Engineer: The target is an archaeal arsenate reductase (ArsC): MKLYHNPRCSKSRQTLDLVNNESPEIVLYLKNPLSKQQIKDLITRLKDPISELIRWGDKEAPNKPEHIDSGVIIDILVENPKLMQRPILDNGKVAIICRPPEKSLDLF
The starting nanobody, numbered sequentially along its chain, is: QVQLQESGGGLVQPGGSLRLSCAASGSISSSDYMGWYRQAPGKQREPVAISGDGGRTMYAEPVKGRFTISRDNAQNKVYLQMNSLKPEDTAVYYCWLYDRSRGAESWGQGTQVTVSS

Folding the sequences together gives this model.
Amino acid sequence: MKLYHNPRCSKSRQTLDLVNNESPEIVLYLKNPLSKQQIKDLITRLKDPISELIRWGDKEAPNKPEHIDSGVIIDILVENPKLMQRPILDNGKVAIICRPPEKSLDLF
Amino acid sequence: QVQLQESGGGLVQPGGSLRLSCAASGSISSSDYMGWYRQAPGKQREPVAISGDGGRTMYAEPVKGRFTISRDNAQNKVYLQMNSLKPEDTAVYYCWLYDRSRGAESWGQGTQVTVSS
Repeated sequence: MKLYHNPRCSKSRQTLDLVNNESPEIVLYLKNPLSKQQIKDLITRLKDPISELIRWGDKEAPNKPEHIDSGVIIDILVENPKLMQRPILDNGKVAIICRPPEKSLDLF
Repeated sequence: QVQLQESGGGLVQPGGSLRLSCAASGSISSSDYMGWYRQAPGKQREPVAISGDGGRTMYAEPVKGRFTISRDNAQNKVYLQMNSLKPEDTAVYYCWLYDRSRGAESWGQGTQVTVSS
């Protein structure tokens, strides 16, 4: 089980507290950015709409296109990892964006 | 927005029991998250027990085996049965709800629980 974590994000810290008993592998994706293949693989497991993987409201985000496919998402995140939505809980089969943090309960 | 009202707090001796109740003033879906948080003086608010769809529950480690969350979706209520209370359980206990359809959360005003001899 992996938690894609940003320690400066309150929802990411709250999710870590909720799932800590599961001893997740902490992925500090801002310090060690995901590869193109790792982003591709994460998208295949994501239960949430893939457009939600991008923080479109961030000042560094591009204008949201009308059509969003995995290629658009991968290109954005390779160029700017800060734009990835967090936290993400991933059990190796299914990944979910834990907003709110208590959504992590769905993978228990 | 749903309004939440807690009751059942009070002063109790160590080893005692209390049952917290929370009434919601609006429509509650079985898929909504409901639960209890607590905040001790000088500490951050922390989760105690969370109830989700399909009977899924999560308990903070310090309360496992002592506390039991339950809900009555027909009456829009959530309960926290607190057994074997310890002084470290002393806190303000907050009812919490997340409305999944609206993406909005609600908090109660809190009820004081004090465990002291």
Where do they meet?

Analyst: Mostly on the target's C-terminal stretch, from Pro100 through a helix to Phe108, with Leu18 and Asn21 of another helix alongside. The site mixes hydrophobic side chains with charged ones, and the binder meets it with all three CDRs and some framework residues. The structures are predictions, and every outcome is inferred from them without any measurement.

Engineer: The first mutation is Y33R, in CDR1. What does the tyrosine do, and can arginine replace it?

Analyst: Tyr33 lies against the target's Pro100, Glu102 and Lys103 and hydrogen-bonds to Asp106. The variant ranks lower and has no reliable pose. Arginine might seem suited to the nearby acids, but it probably cannot reproduce the ring's packing.

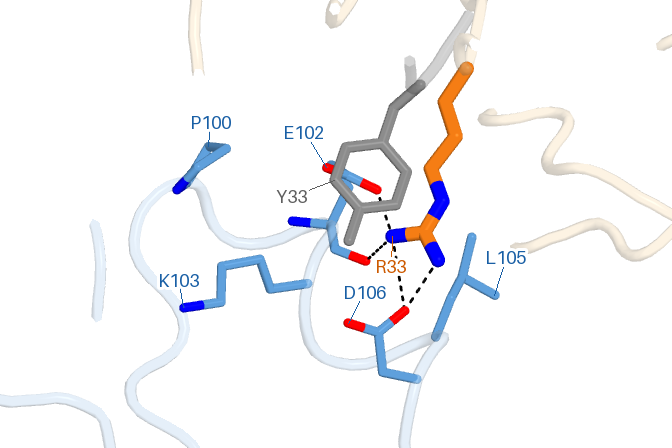
Y33R near the target's Pro100, Glu102, Lys103 and Asp106, with the old side chain gray, the new one orange and target residues blue. In every panel, a dashed line is a polar contact in that particular model; the text follows the consensus of the predictions, so the two can differ.

Engineer: What about R100K, in CDR3?

Analyst: The binder's Arg100 forms a salt bridge with the target's Asp106. With lysine the ranking is essentially unchanged, so arginine stays. Lysine only grazes Asp106, which suggests that this exact bridge is dispensable, at least while the charge remains positive.

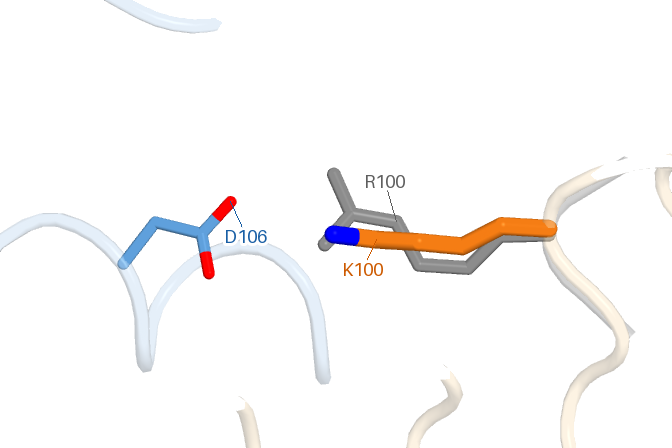
R100K beside the target's Asp106.

Engineer: And Y98W, in the same loop?

Analyst: Tyr98 rests on the target's Pro100. The variant ranks about level with the working design and is not adopted. Tryptophan covers the same proline. Aromatic faces stack well on proline rings, and either one seems adequate here.

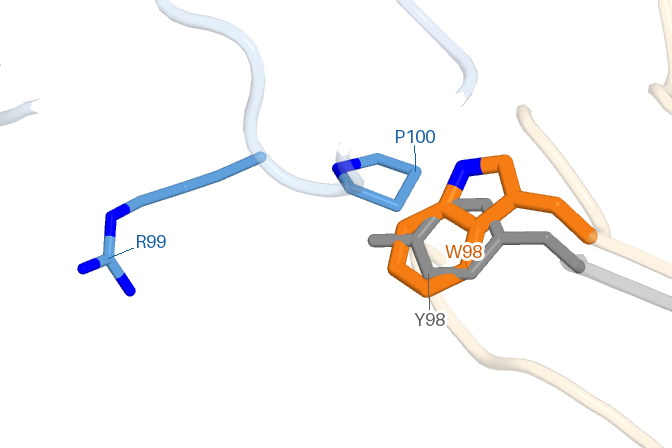
Y98W with the target's Arg99 and Pro100.

Engineer: How does Y33V fare together with S51E?

Analyst: Tyr33 has the packing and the Asp106 hydrogen bond just described, while Ser51 in CDR2 only brushes the target's Leu105. The pair is predicted to weaken binding, and its placement is uncertain. Valine lacks tyrosine's reach and hydroxyl, but the added acid could also be responsible.

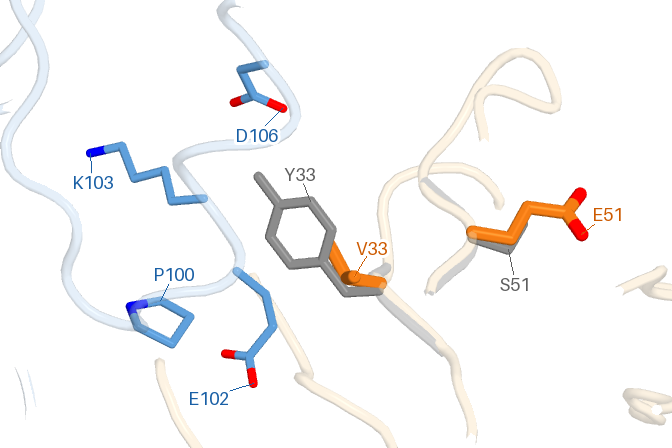
Y33V and S51E overlaid on the working design's pose, with the target's Pro100, Glu102, Lys103 and Asp106.

Engineer: What happens with Y98E?

Analyst: This replaces the ring on the target's Pro100 with an acid. It ranks far worse, with no dependable pose. Glutamate offers the proline no flat surface, and its charge may also be unwelcome near the target's Glu102.

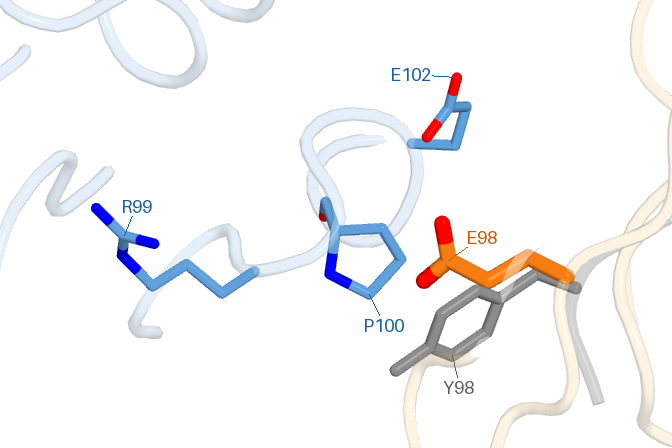
Y98E overlaid on the working design's pose, with the target's Arg99, Pro100 and Glu102.

Engineer: Next is M58K, in CDR2.

Analyst: Met58 nestles among the target's Leu18, Leu105 and Phe108. Lysine leaves the ranking about where it was, so methionine remains. The new side chain hydrogen-bonds to Asn21 and the backbone of Leu18, and the binder's Tyr33 gains packing on Asp106. These contacts plausibly offset the lost hydrophobic ones.

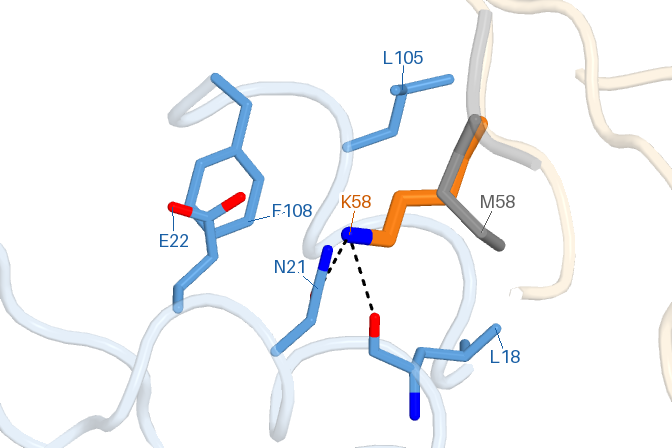
M58K among the target's Leu18, Asn21, Leu105 and Phe108.

Engineer: What does Y33Q do?

Analyst: It puts a neutral amide in place of the tyrosine that spans the target's Pro100, Glu102 and Lys103 and bonds to Asp106. The variant ranks lower, and no convincing pose emerges. Glutamine can donate hydrogen bonds, so that ability alone is apparently insufficient.

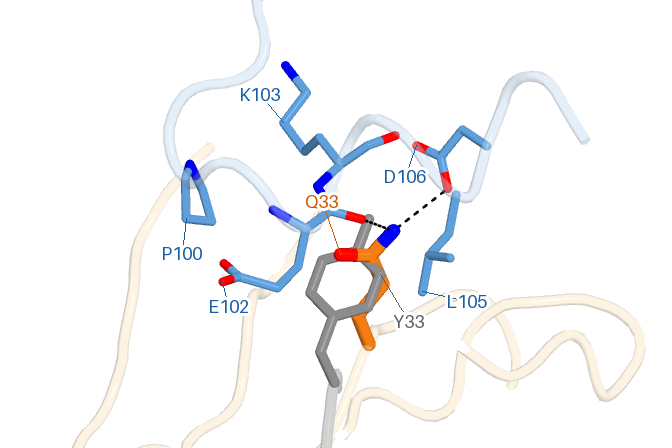
Y33Q with the target's Pro100, Glu102, Lys103 and Asp106.

Engineer: And S51D combined with T57H?

Analyst: Both CDR2 residues make only glancing contact with the target's Leu105. Together the mutations are predicted to impair binding, leaving the pose unresolved. Such faint contacts do not explain the drop, and neither mutation can be singled out.

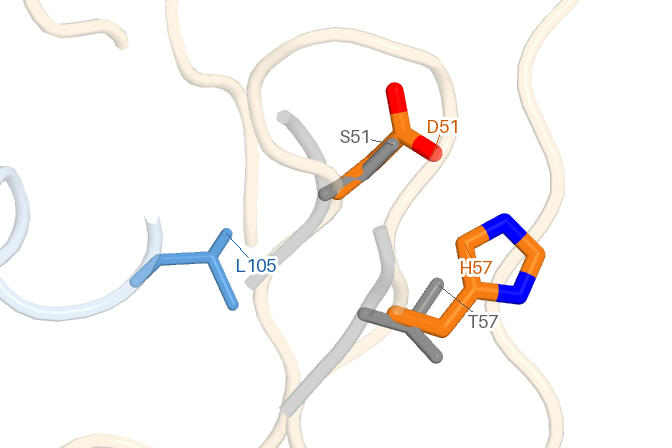
S51D and T57H overlaid on the working design's pose, near the target's Leu105.

Engineer: How about Y33K?

Analyst: The tyrosine's neighbors on the target include two acids, Glu102 and Asp106. Lysine ranks worse than the working design and cannot be placed with confidence. As with arginine, a complementary charge seems a poor trade for a rigid ring and its hydroxyl.

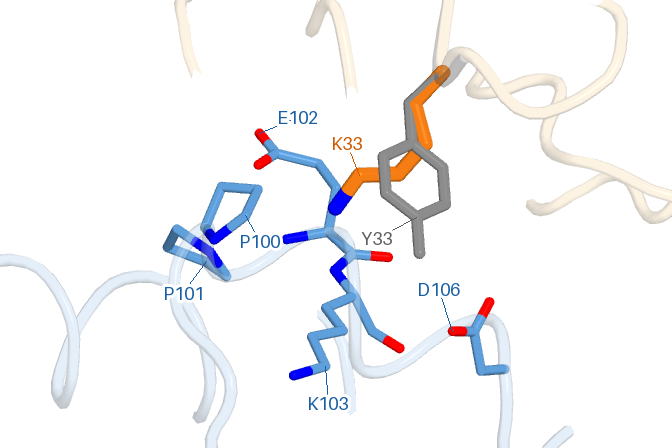
Y33K overlaid on the working design's pose, with the target's Pro100, Glu102, Lys103 and Asp106.

Engineer: What if Y98E comes with R100D?

Analyst: The binder's Tyr98 covers the target's Pro100, and its Arg100 pairs with Asp106. This variant ranks much lower and lacks a trustworthy pose. Aspartate would be expected to repel Asp106, but Y98E alone already causes a large drop, so the effect of R100D is unknown.

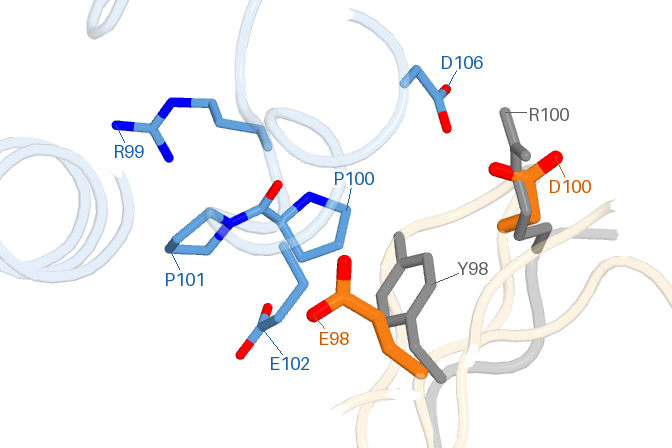
Y98E and R100D overlaid on the working design's pose, with the target's Arg99, Pro100, Glu102 and Asp106.

Engineer: Then there is D53E with G103R.

Analyst: Neither Asp53 in CDR2 nor Gly103 in CDR3 has a consistent contact with the target. The variant ranks higher and becomes the working design, carrying both mutations forward. The binder's new Arg103 forms a salt bridge with the target's Glu52, and Tyr33 adds packing on Asp106. Glu53 still makes no lasting contact. The bridge is the likelier explanation, though neither mutation appears alone.

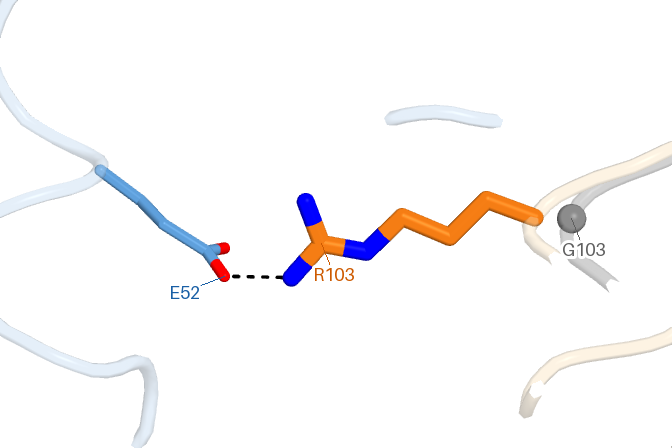
G103R beside the target's Glu52.

Engineer: On that design, what does R56D do?

Analyst: Arg56 in CDR2 leans on the target's Leu105. Aspartate is predicted to weaken binding greatly, and the pose becomes unreliable. The short acid probably loses that packing while bringing negative charge toward the target's Asp106 and C-terminus.

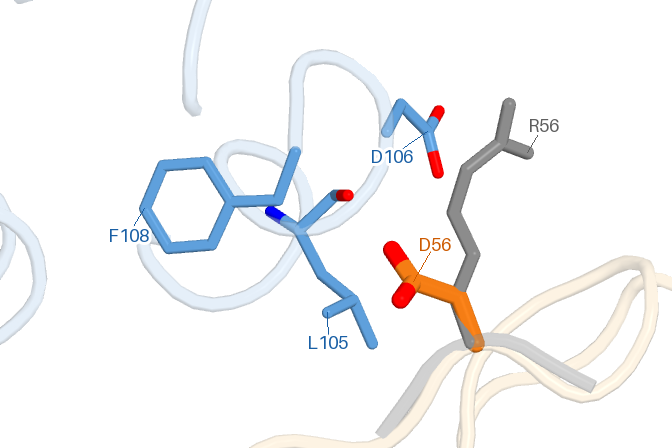
R56D overlaid on the working design's pose, with the target's Leu105, Asp106 and Phe108.

Engineer: And Y98K?

Analyst: Tyr98 still sits on the target's Pro100. Lysine ranks lower, with no well-defined pose. Since both charges do worse here while tryptophan holds level, the position appears to call for an aromatic face.

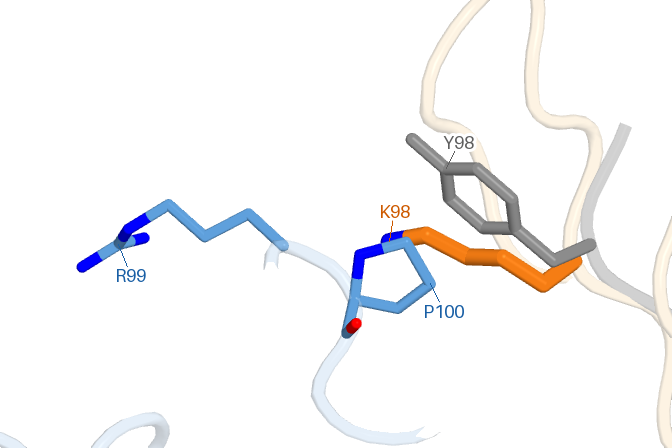
Y98K overlaid on the working design's pose, with the target's Arg99 and Pro100.

Engineer: How does Y33W compare?

Analyst: In the current working design, Tyr33 presses against the target's Lys103 and Asp106 and hydrogen-bonds to the latter. Tryptophan ranks far worse, and its position is uncertain. Aromatic character alone is therefore not enough. The larger ring may not fit, and it lacks the hydroxyl, so tyrosine's particular shape and chemistry probably both matter.

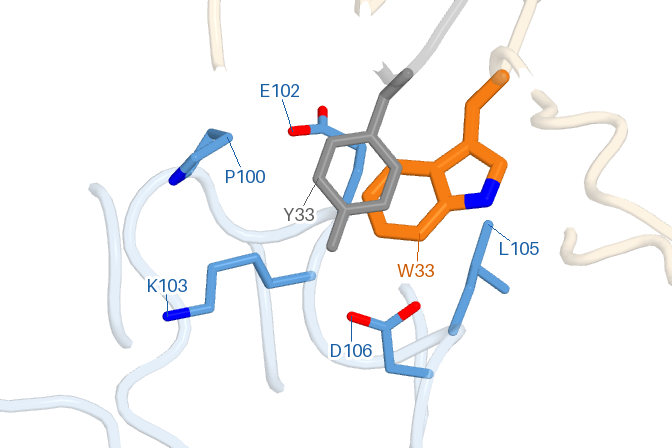
Y33W with the target's Pro100, Glu102, Lys103, Leu105 and Asp106.

Engineer: What about I50V, in CDR2?

Analyst: Ile50 contacts the target's Glu102. Valine is predicted to improve binding, and it joins the working design. Despite being one carbon smaller, it touches both Glu102 and Leu105. The binder's Tyr33 gains packing on those two residues, and Tyr37 on Glu102. In exchange, Tyr33 stops packing on Asp106, and the binder's Glu61 loses a hydrogen bond to Asn21. The smaller side chain may let the target helix settle closer.

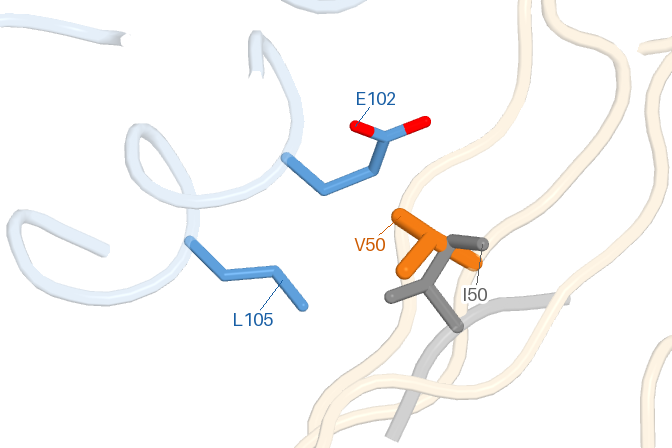
I50V with the target's Glu102 and Leu105.

Engineer: Next comes W96M, at the base of CDR3.

Analyst: Trp96 packs against the target's Pro100 and Glu102. The variant ranks far higher and is the new working design. Methionine keeps only the Glu102 contact, but the interface changes elsewhere. The binder's Pro47 now meets Asp17, its Val50 reaches Leu18, and its Glu105 forms a salt bridge with the target's Lys11, while its Lys64 leaves Asn21. A slim, flexible side chain probably permits a fit against the target's other helix that the bulky ring hindered.

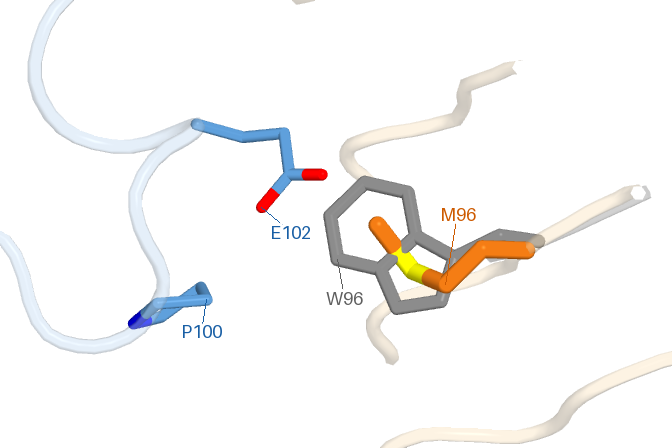
W96M with the target's Pro100 and Glu102.

Engineer: What do S51Q and G52D do together?

Analyst: Ser51 and Gly52 of the binder both just skim the target's Leu105. The pair ranks about the same and is not kept. Gln51 remains marginal, Asp52 packs on Leu105, and the binder's Arg56 gains packing and a backbone hydrogen bond with that leucine. These extra contacts bring no evident benefit, and the structure does not show why.

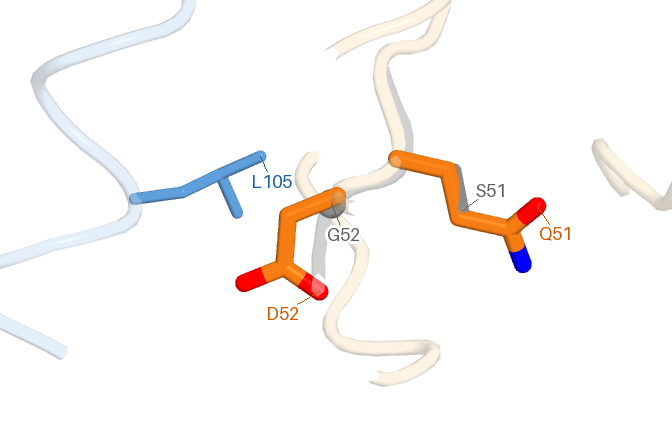
G52D and S51Q near the target's Leu105.

Engineer: And M58V?

Analyst: Met58 now touches the target's Leu18, Val19, Ser104, Leu105 and Phe108. With valine the design ranks worse, so methionine stays. Valine keeps both leucines and the phenylalanine but loses Val19 and Ser104, although the binder's Tyr37 picks up Gln14. Given that lysine held level earlier, reach may matter more here than hydrophobicity alone.

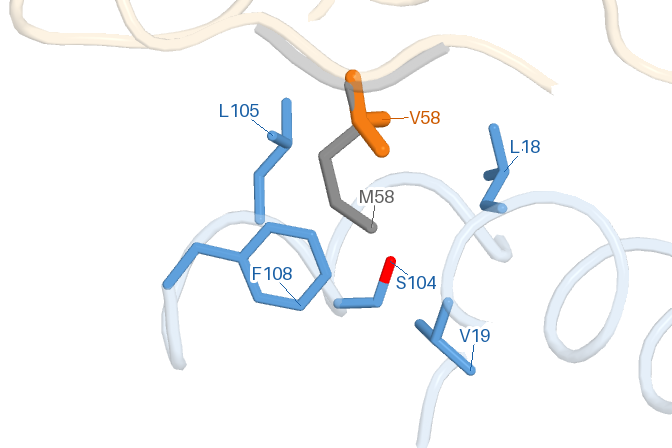
M58V among the target's Leu18, Val19, Ser104, Leu105 and Phe108.

Engineer: Which design comes out best overall?

Analyst: The one carrying I50V, D53E, W96M and G103R. It ranks far better than the start, and its interface is predicted with confidence.
Its sequence is: QVQLQESGGGLVQPGGSLRLSCAASGSISSSDYMGWYRQAPGKQREPVAVSGEGGRTMYAEPVKGRFTISRDNAQNKVYLQMNSLKPEDTAVYYCMLYDRSRRAESWGQGTQVTVSS

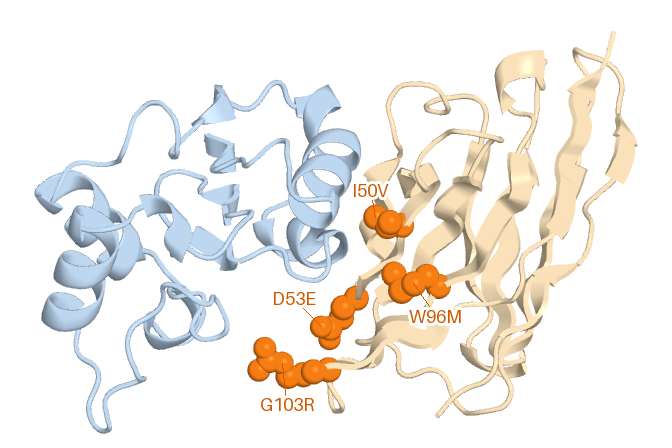
The whole final complex, with the target pale blue, the binder pale orange and side chains that differ from the start as orange spheres.

Engineer: So what does this target want from a binder?

Analyst: The predictions favor tyrosine at binder position 33, packing on the target's Glu102 and Lys103 and hydrogen-bonding to Asp106, and an aromatic ring at 98 over the target's Pro100. Position 58 does best with a long side chain, such as methionine reaching among Leu18, Leu105 and Phe108. Around Glu102, where the binder's Tyr37 also hydrogen-bonds, less bulk is preferred: valine at 50 and especially methionine at 96.

Salt bridges complete the modelled interface, joining the binder's Arg100, Arg103 and Glu105 to the target's Asp106, Glu52 and Lys11 respectively, though lysine serves about as well at 100. The binder's Pro47 lies along the helix bearing Leu18. The predictions argue against replacing Tyr33, even with tryptophan, putting either charge at 98, turning Arg56 into aspartate, or shortening Met58 to valine.